Engineer: The target is the UPF0175 family protein from Ilyomonas limi: MMLVIEDSFITASGYTEQELKLEIAVMLFEKEKLSLRKAAALAGMHWLYFMKELDKREIALHYDESLL

The starting antibody Fv is: VH: QVQLPESGPRLVKPSETLSLTCSVSGESIIGIIYIFTWIRQHPGKGLEWIGNIEQGGYTLYSPSLKTRLTISIDTSKNQFYLRLNSATAADTAVYYCARTSYELGPRGLIRDASGVWGQGTTVTVSS VL: DIVMTQSPLSLPVTPGEPASISCRSSQSRLSSRGYSSVDWYLQKPGQSPQLLIYLIDDRLSGVPDRFSGSGSGTYFTLKISRVEAEDVGVYYCMQLSPNTYTFGQGTKVEIK

Predicted complex (target, then binder):
Amino acid sequence: MMLVIEDSFITASGYTEQELKLEIAVMLFEKEKLSLRKAAALAGMHWLYFMKELDKREIALHYDESLL
Amino acid sequence: QVQLPESGPRLVKPSETLSLTCSVSGESIIGIIYIFTWIRQHPGKGLEWIGNIEQGGYTLYSPSLKTRLTISIDTSKNQFYLRLNSATAADTAVYYCARTSYELGPRGLIRDASGVWGQGTTVTVSS
Amino acid sequence: DIVMTQSPLSLPVTPGEPASISCRSSQSRLSSRGYSSVDWYLQKPGQSPQLLIYLIDDRLSGVPDRFSGSGSGTYFTLKISRVEAEDVGVYYCMQLSPNTYTFGQGTKVEIK
């Protein structure tokens, strides 16, 4: 199953496709629906880079020894 | 400290399995992410990443080696392992192990990173 | 397959001079705003590799501030503001993607 978002909505939002993926990944990570690694992969980045994006948004990690 | 355990140069016959052990001393510390890595260096050549393993057992393998490669960890022994099946002369190299540590801050920002490397073990694949 | 191409491959320097090493990724999917994670390593003569910089521009503790990293997208640079004799060796970039890590071929820095 694949999520498809029509270009007209993406254009109207002002996001690039990659920026939108990042926002979705951040939301899913913050809601504890994806692990750090899986959220980073959804955003197309290494988990270290994704951690830097989380820090910009002041989002705390949900760390418990199995973070990745 | 990261050490390859007592390994000297190894001679491996073609088609046999190349096996290495890395002993990692020191305590696991809460709030630090540890990544355990194998890297190799062919004679006179640059570095080649082989693969990583995390404390929880998650692995990431070089695509060119993936079909022959197993990396595993035994935290009770403070060791992680490299197993490369069906060795050929192209696997002759110095093999390094390493541990990379990322210290987390209050919000999960990386406060510091460090690495400890083994001294390297020469493996020769030859008849 | 990602290929990391370093330039130059050999870099003779005079102590006190600046040095600059570049690294270019073949990954075409980086059309969005530089999401690559790149590390820099140094292998001094006869030694194991050591990590200098992670995440493009973050120095490890104990690495002198004369080392700096920069870059985005597919192009990354390591600069040494004033090369010292202890800085000789082979420098490698490495790109970290979610699925694989890839070293560049190395840049040998040596005293003229």

Analyst: Everything said here about structures and binding comes from computational prediction, not measurement.

Engineer: With each chain numbered sequentially, what do VL S32P and L96P do together?

Analyst: Predicted binding is weaker. In CDR-L1, Ser32 has no lasting target contact, and proline only grazes target Gln18. In CDR-L3, position 96 rests against target His46 as either leucine or proline. The contacts don't explain the loss, though either proline might strain its loop.

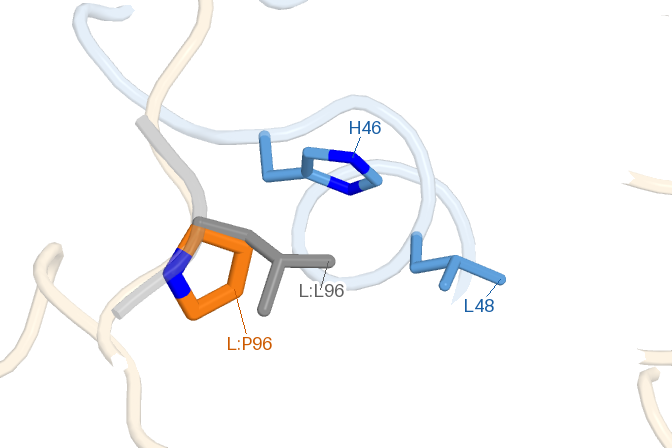
VL L96P is shown by target His46 and Leu48, with the old side chain gray, the new one orange and target residues blue. In every panel, a dashed line is a polar contact in that particular model; the description keeps to bonds found in a majority of the models.

Engineer: What about VL S37G with L55W?

Analyst: The pair is expected to reduce affinity. Glycine gives up Ser37's contact with target His46. Leu55, in CDR-L2, lies against the target's helical Leu48, Tyr49 and Lys52; tryptophan keeps the latter two but loses Leu48, and the pose shifts. The large ring may fit poorly, though either edit could be responsible.

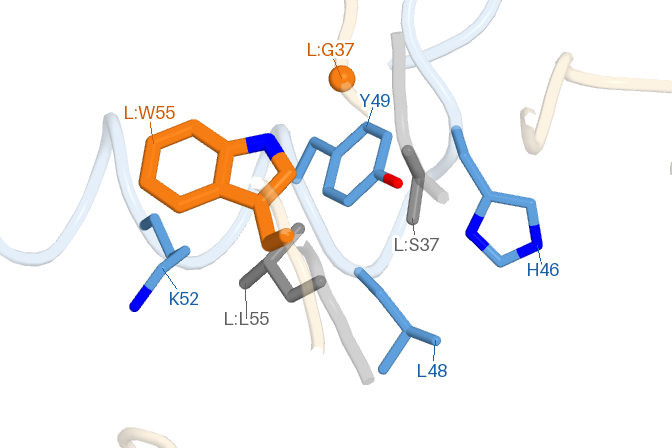
VL L55W and S37G are shown with target His46, Leu48, Tyr49 and Lys52.

Engineer: How does VH E54N fare?

Analyst: It is predicted to weaken binding. Glu54, in CDR-H2, forms a salt bridge with target Arg37 and touches target Leu68. The shorter, neutral asparagine hardly reaches either. Losing the charge pair probably outweighs the new VL contacts with target Leu22 and Tyr49.

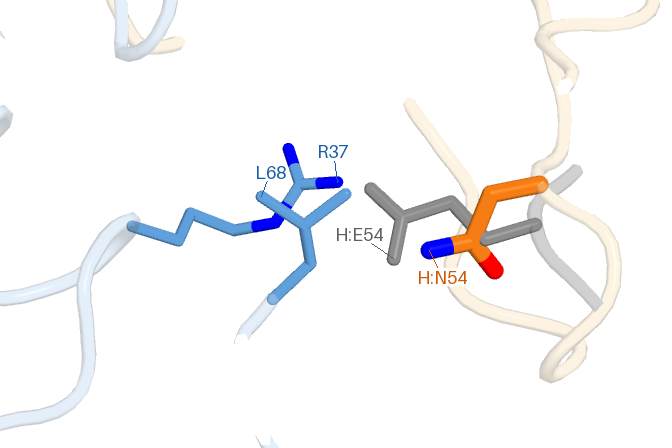
VH E54N is shown with target Arg37 and Leu68.

Engineer: And VL L55Y on its own?

Analyst: Predicted binding is weaker. Tyrosine keeps target Tyr49 and Lys52 and adds a hydrogen bond to target Glu53, but it loses target Leu48, as tryptophan did. The pose moves again, parting VL Tyr35 from target Tyr49. I infer that this spot suits a compact aliphatic side chain better than a ring.

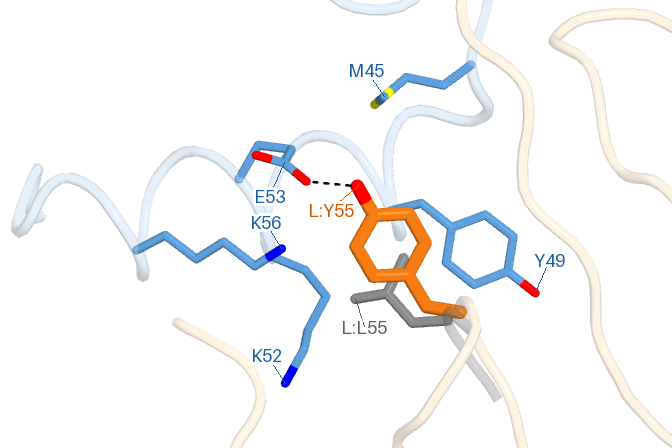
VL L55Y is shown with target Met45, Tyr49, Lys52, Glu53 and Lys56, the old binder overlaid on the new pose.

Engineer: What happens with VH Y58R and VL P98Q?

Analyst: Predicted binding is stronger, and this variant becomes the incumbent. In CDR-L3, Gln98 keeps proline's contacts with target Ala41 and Met45 and adds target Gly44. In CDR-H2, Arg58 lies against target Arg37 as tyrosine did, although it brings like charges together. VH Leu109 also gains target Met51, Leu54 and Leu61. Broader packing may outweigh the repulsion, but neither edit can take the credit alone.

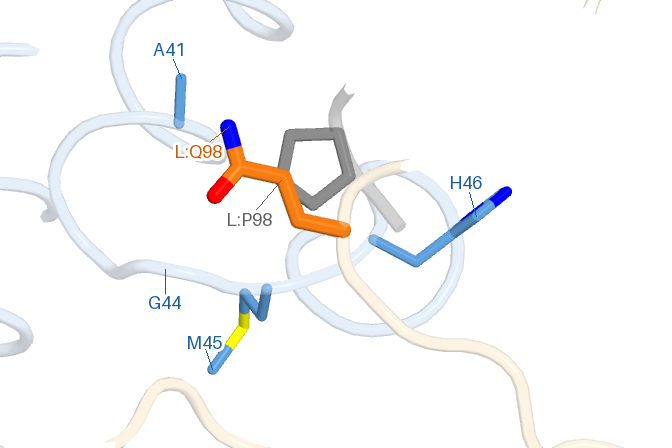
VL P98Q is shown with target Ala41, Gly44, Met45 and His46.

Engineer: What does VH E54V with VL Y35T give?

Analyst: Predicted binding is far weaker. In the incumbent, Glu54 pairs with target Arg37, while Tyr35 in CDR-L1 spans target Gln18, Leu22, Met45 and Tyr49 and hydrogen-bonds to the backbone of target Glu19 and Gly44. The variant has no reliable pose to inspect. Valine cannot form a salt bridge and threonine is much smaller than tyrosine, so both may contribute.

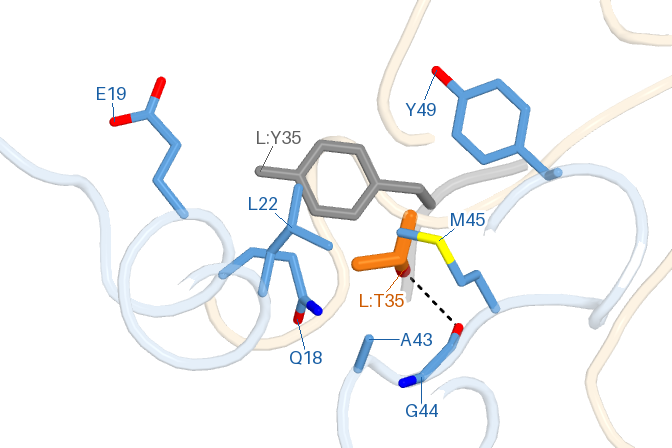
VL Y35T is shown with target Gln18, Glu19, Leu22, Ala43, Gly44, Met45 and Tyr49.

Engineer: Suppose the edits are VH Y102R and VL Y101N.

Analyst: They are expected to reduce affinity. Tyr102, in CDR-H3, sits against target Leu48, which arginine only brushes. Tyr101, in CDR-L3, both packs against and hydrogen-bonds to target His46, which asparagine scarcely reaches. The rings seem to cover this patch better than their polar replacements, although their shares can't be separated.

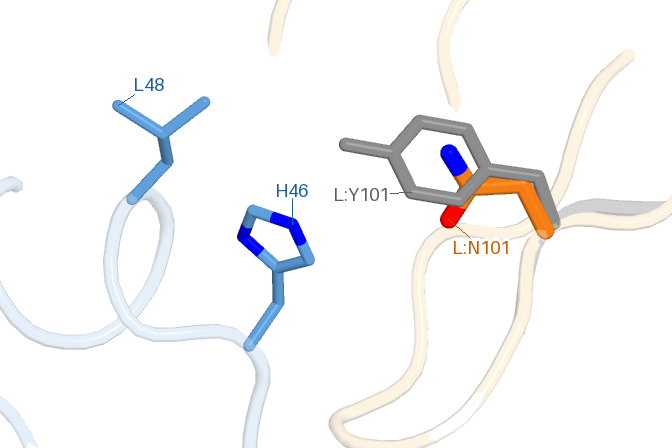
VL Y101N is shown with target His46 and Leu48.

Engineer: What about VH G31N?

Analyst: Predicted binding is essentially unchanged, so the incumbent stays. Neither glycine nor asparagine makes a lasting target contact from this CDR-H1 position, which probably explains the indifference.

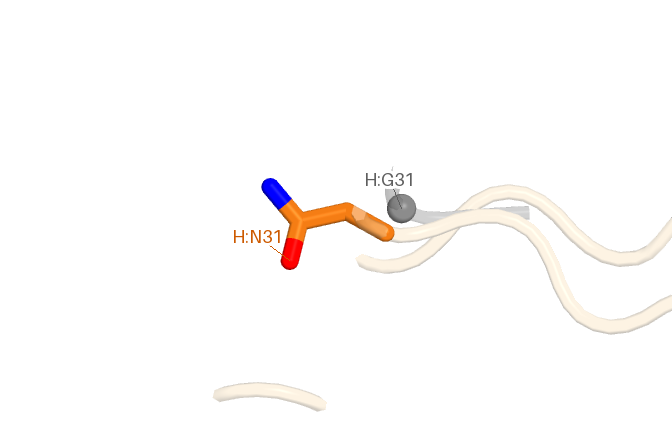
VH G31N is shown, with no target residue near enough to draw.

Engineer: How does VL L55Y behave in the present incumbent?

Analyst: Here it is predicted to weaken binding greatly. Leu55 nestles against target Leu48, Tyr49 and Lys52, with a backbone hydrogen bond to that lysine. With tyrosine, no trustworthy pose emerges. This single edit is unfavorable in both backgrounds, strengthening the inference that the site accommodates a ring poorly.

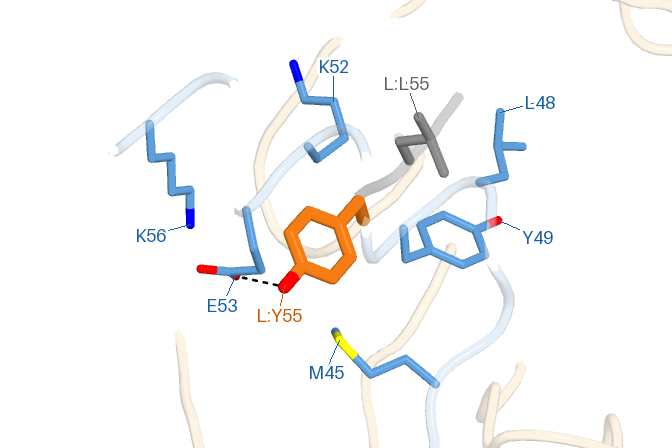
VL L55Y is shown with target Met45, Leu48, Tyr49, Lys52, Glu53 and Lys56.

Engineer: What comes of VL R33N with L60A?

Analyst: The pair is expected to enhance affinity, and both edits carry forward. Arg33, in CDR-L1, touches target Gln18 and makes a backbone hydrogen bond to it, whereas asparagine has no stable contact. Position 60, in CDR-L2, stays off the target either way. VH Ile33 gains target Leu68, but VH Leu109 loses target Met51, Leu54 and Leu61. These contacts don't account for the improvement.

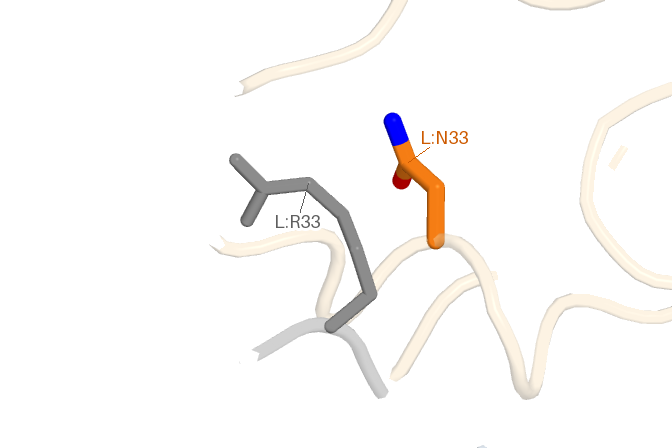
VL R33N is shown with the old binder overlaid on the new pose and no target residue in drawing range.

Engineer: And VH L109H with VL A60L?

Analyst: Predicted binding stays about the same, and neither edit is kept. In CDR-H3, histidine rests on target Asp55 just as Leu109 does. The restored VL Leu60 remains clear of the target. Unless the effects cancel, this suggests that both positions are tolerant and that the previous gain owes little to alanine.

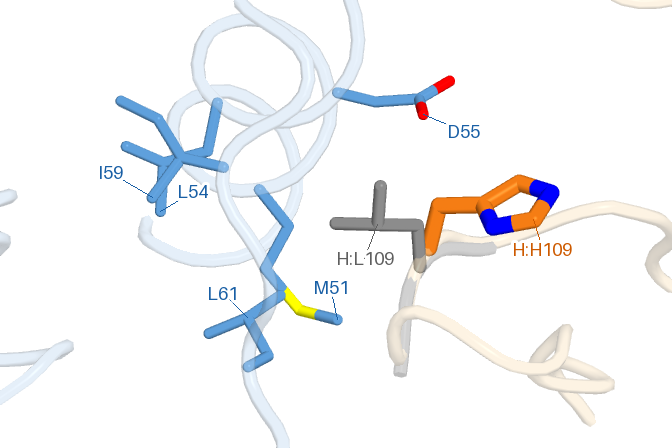
VH L109H is shown with target Met51, Leu54, Asp55, Ile59 and Leu61.

Engineer: What do VH R107L and VL D58W do?

Analyst: Little change in affinity is expected, so the incumbent stands. In CDR-H3, Leu107 loses arginine's contact with target Glu58 but keeps target Ala60 and the backbone hydrogen bond with target Leu61, which needs no particular side chain. In CDR-L2, Trp58 trades aspartate's salt bridge with target Lys52 for packing against it. That packing, and a new contact between VH Leu104 and target Tyr63, may offset the losses.

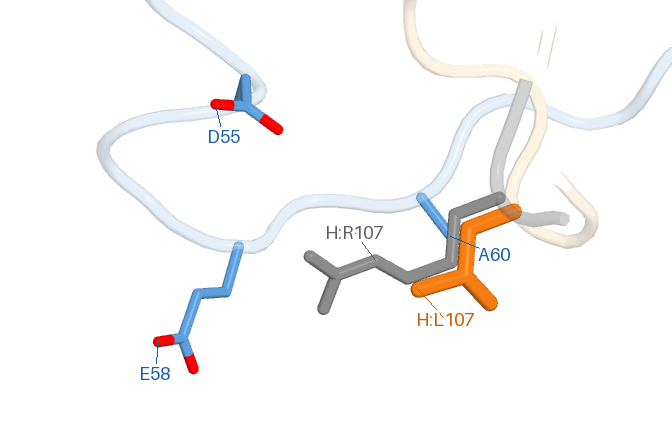
VH R107L is shown with target Asp55, Glu58 and Ala60.

Engineer: How about VL S36I?

Analyst: This edit is predicted to strengthen binding, and it joins the incumbent. Serine and isoleucine alike only skim target Tyr49 from CDR-L1. Next door, however, VL Tyr35 regains its backbone hydrogen bond with target Gly44, while some VH packing is lost, including Ile35 against target Trp47. The branched side chain may help indirectly by shaping the loop that presents Tyr35.

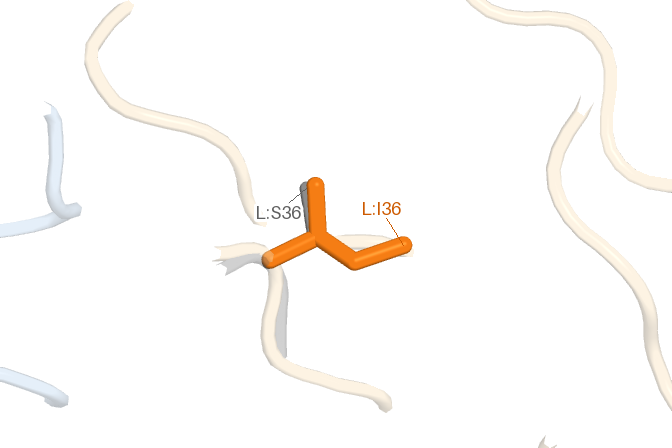
VL S36I is shown, with no target residue close enough to appear.

Engineer: What follows from VH L104M with L109I?

Analyst: Predicted binding holds roughly level, and the incumbent is retained. Both positions are in CDR-H3. Met104 settles against target Met51, which leucine barely reaches, but VH Ile33 loses that same partner. Ile109 keeps leucine's contact with target Asp55. The packing seems to be redistributed without a net gain.

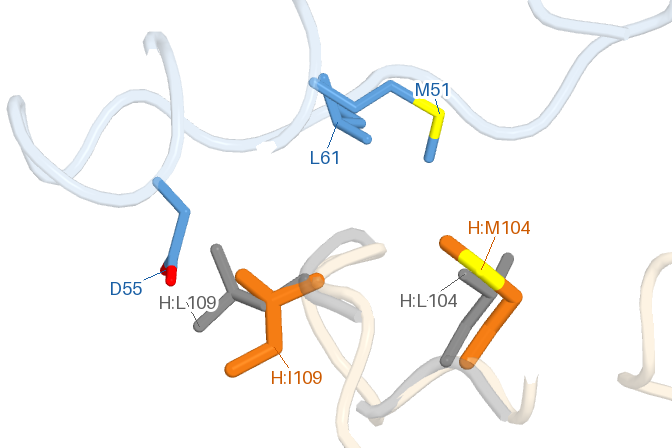
VH L109I and L104M are shown with target Met51, Asp55 and Leu61.

Engineer: And VH G108A with VL Y101W?

Analyst: They are expected to reduce affinity sharply. Gly108, in CDR-H3, lightly touches target Met51 and Leu61, while Tyr101 packs against and hydrogen-bonds to target His46. The variant yields no dependable pose. Alanine might crowd the loop or restrict its backbone, and tryptophan is bulkier and lacks tyrosine's hydroxyl, so either could be the cause.

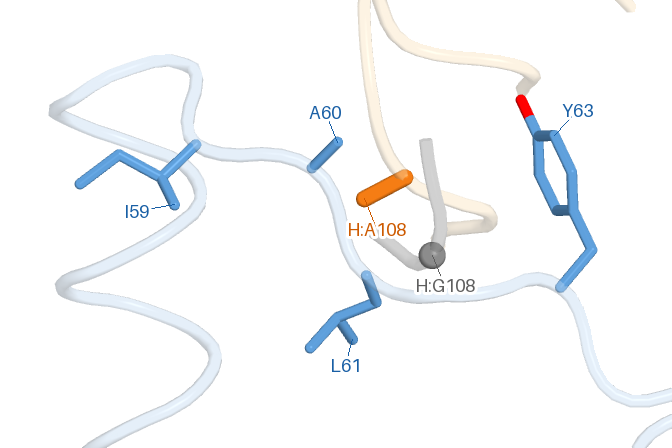
VH G108A is shown with target Ile59, Ala60, Leu61 and Tyr63.

Engineer: Which design comes out best overall?

Analyst: The incumbent carrying VH Y58R and VL R33N, S36I, L60A and P98Q. Its predicted binding is far stronger than the starting design's, and its interface is modelled with confidence. Its sequence is: VH: QVQLPESGPRLVKPSETLSLTCSVSGESIIGIIYIFTWIRQHPGKGLEWIGNIEQGGRTLYSPSLKTRLTISIDTSKNQFYLRLNSATAADTAVYYCARTSYELGPRGLIRDASGVWGQGTTVTVSS VL: DIVMTQSPLSLPVTPGEPASISCRSSQSRLSSNGYISVDWYLQKPGQSPQLLIYLIDDRASGVPDRFSGSGSGTYFTLKISRVEAEDVGVYYCMQLSQNTYTFGQGTKVEIK

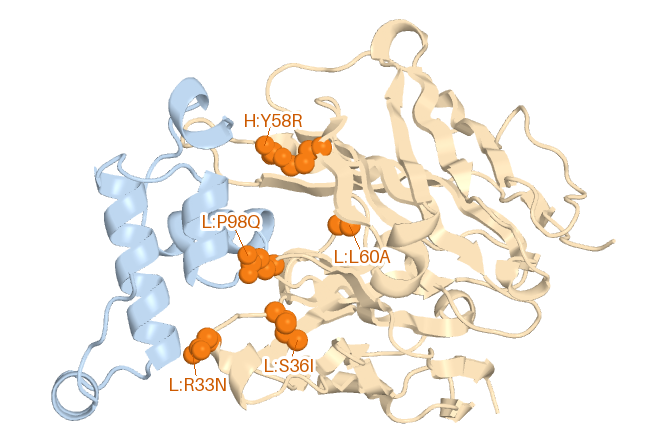
The final complex is shown with the target pale blue, the binder pale orange and side chains that differ from the start as orange spheres.

Engineer: What does this target want from a binder?

Analyst: The predictions favor an acidic side chain at VH 54 to pair with target Arg37, and a compact leucine at VL 55 against target Leu48, Tyr49 and Lys52. They also favor keeping tyrosine at VL 35 across target Gln18, Leu22, Met45 and Tyr49, at VL 101 against target His46, and at VH 102 against target Leu48, although those tyrosines change only in paired edits.

Isoleucine is favored at VL 36, perhaps for loop shape. VL Gln98, beside the target's Gly44 loop, is favored together with VH Arg58, and VL Asn33 together with VL Ala60. VL Asp57 and Asp58 both pair with target Lys52, though the latter appears replaceable, as do VH Gly31, Leu104, Arg107 and Leu109.

The predictions argue most directly against an aromatic ring at VL 55 and against losing the charge at VH 54. On paired evidence, they also discourage prolines at VL 32 and 96, glycine at VL 37, alanine at VH 108, and replacing the contacting tyrosines.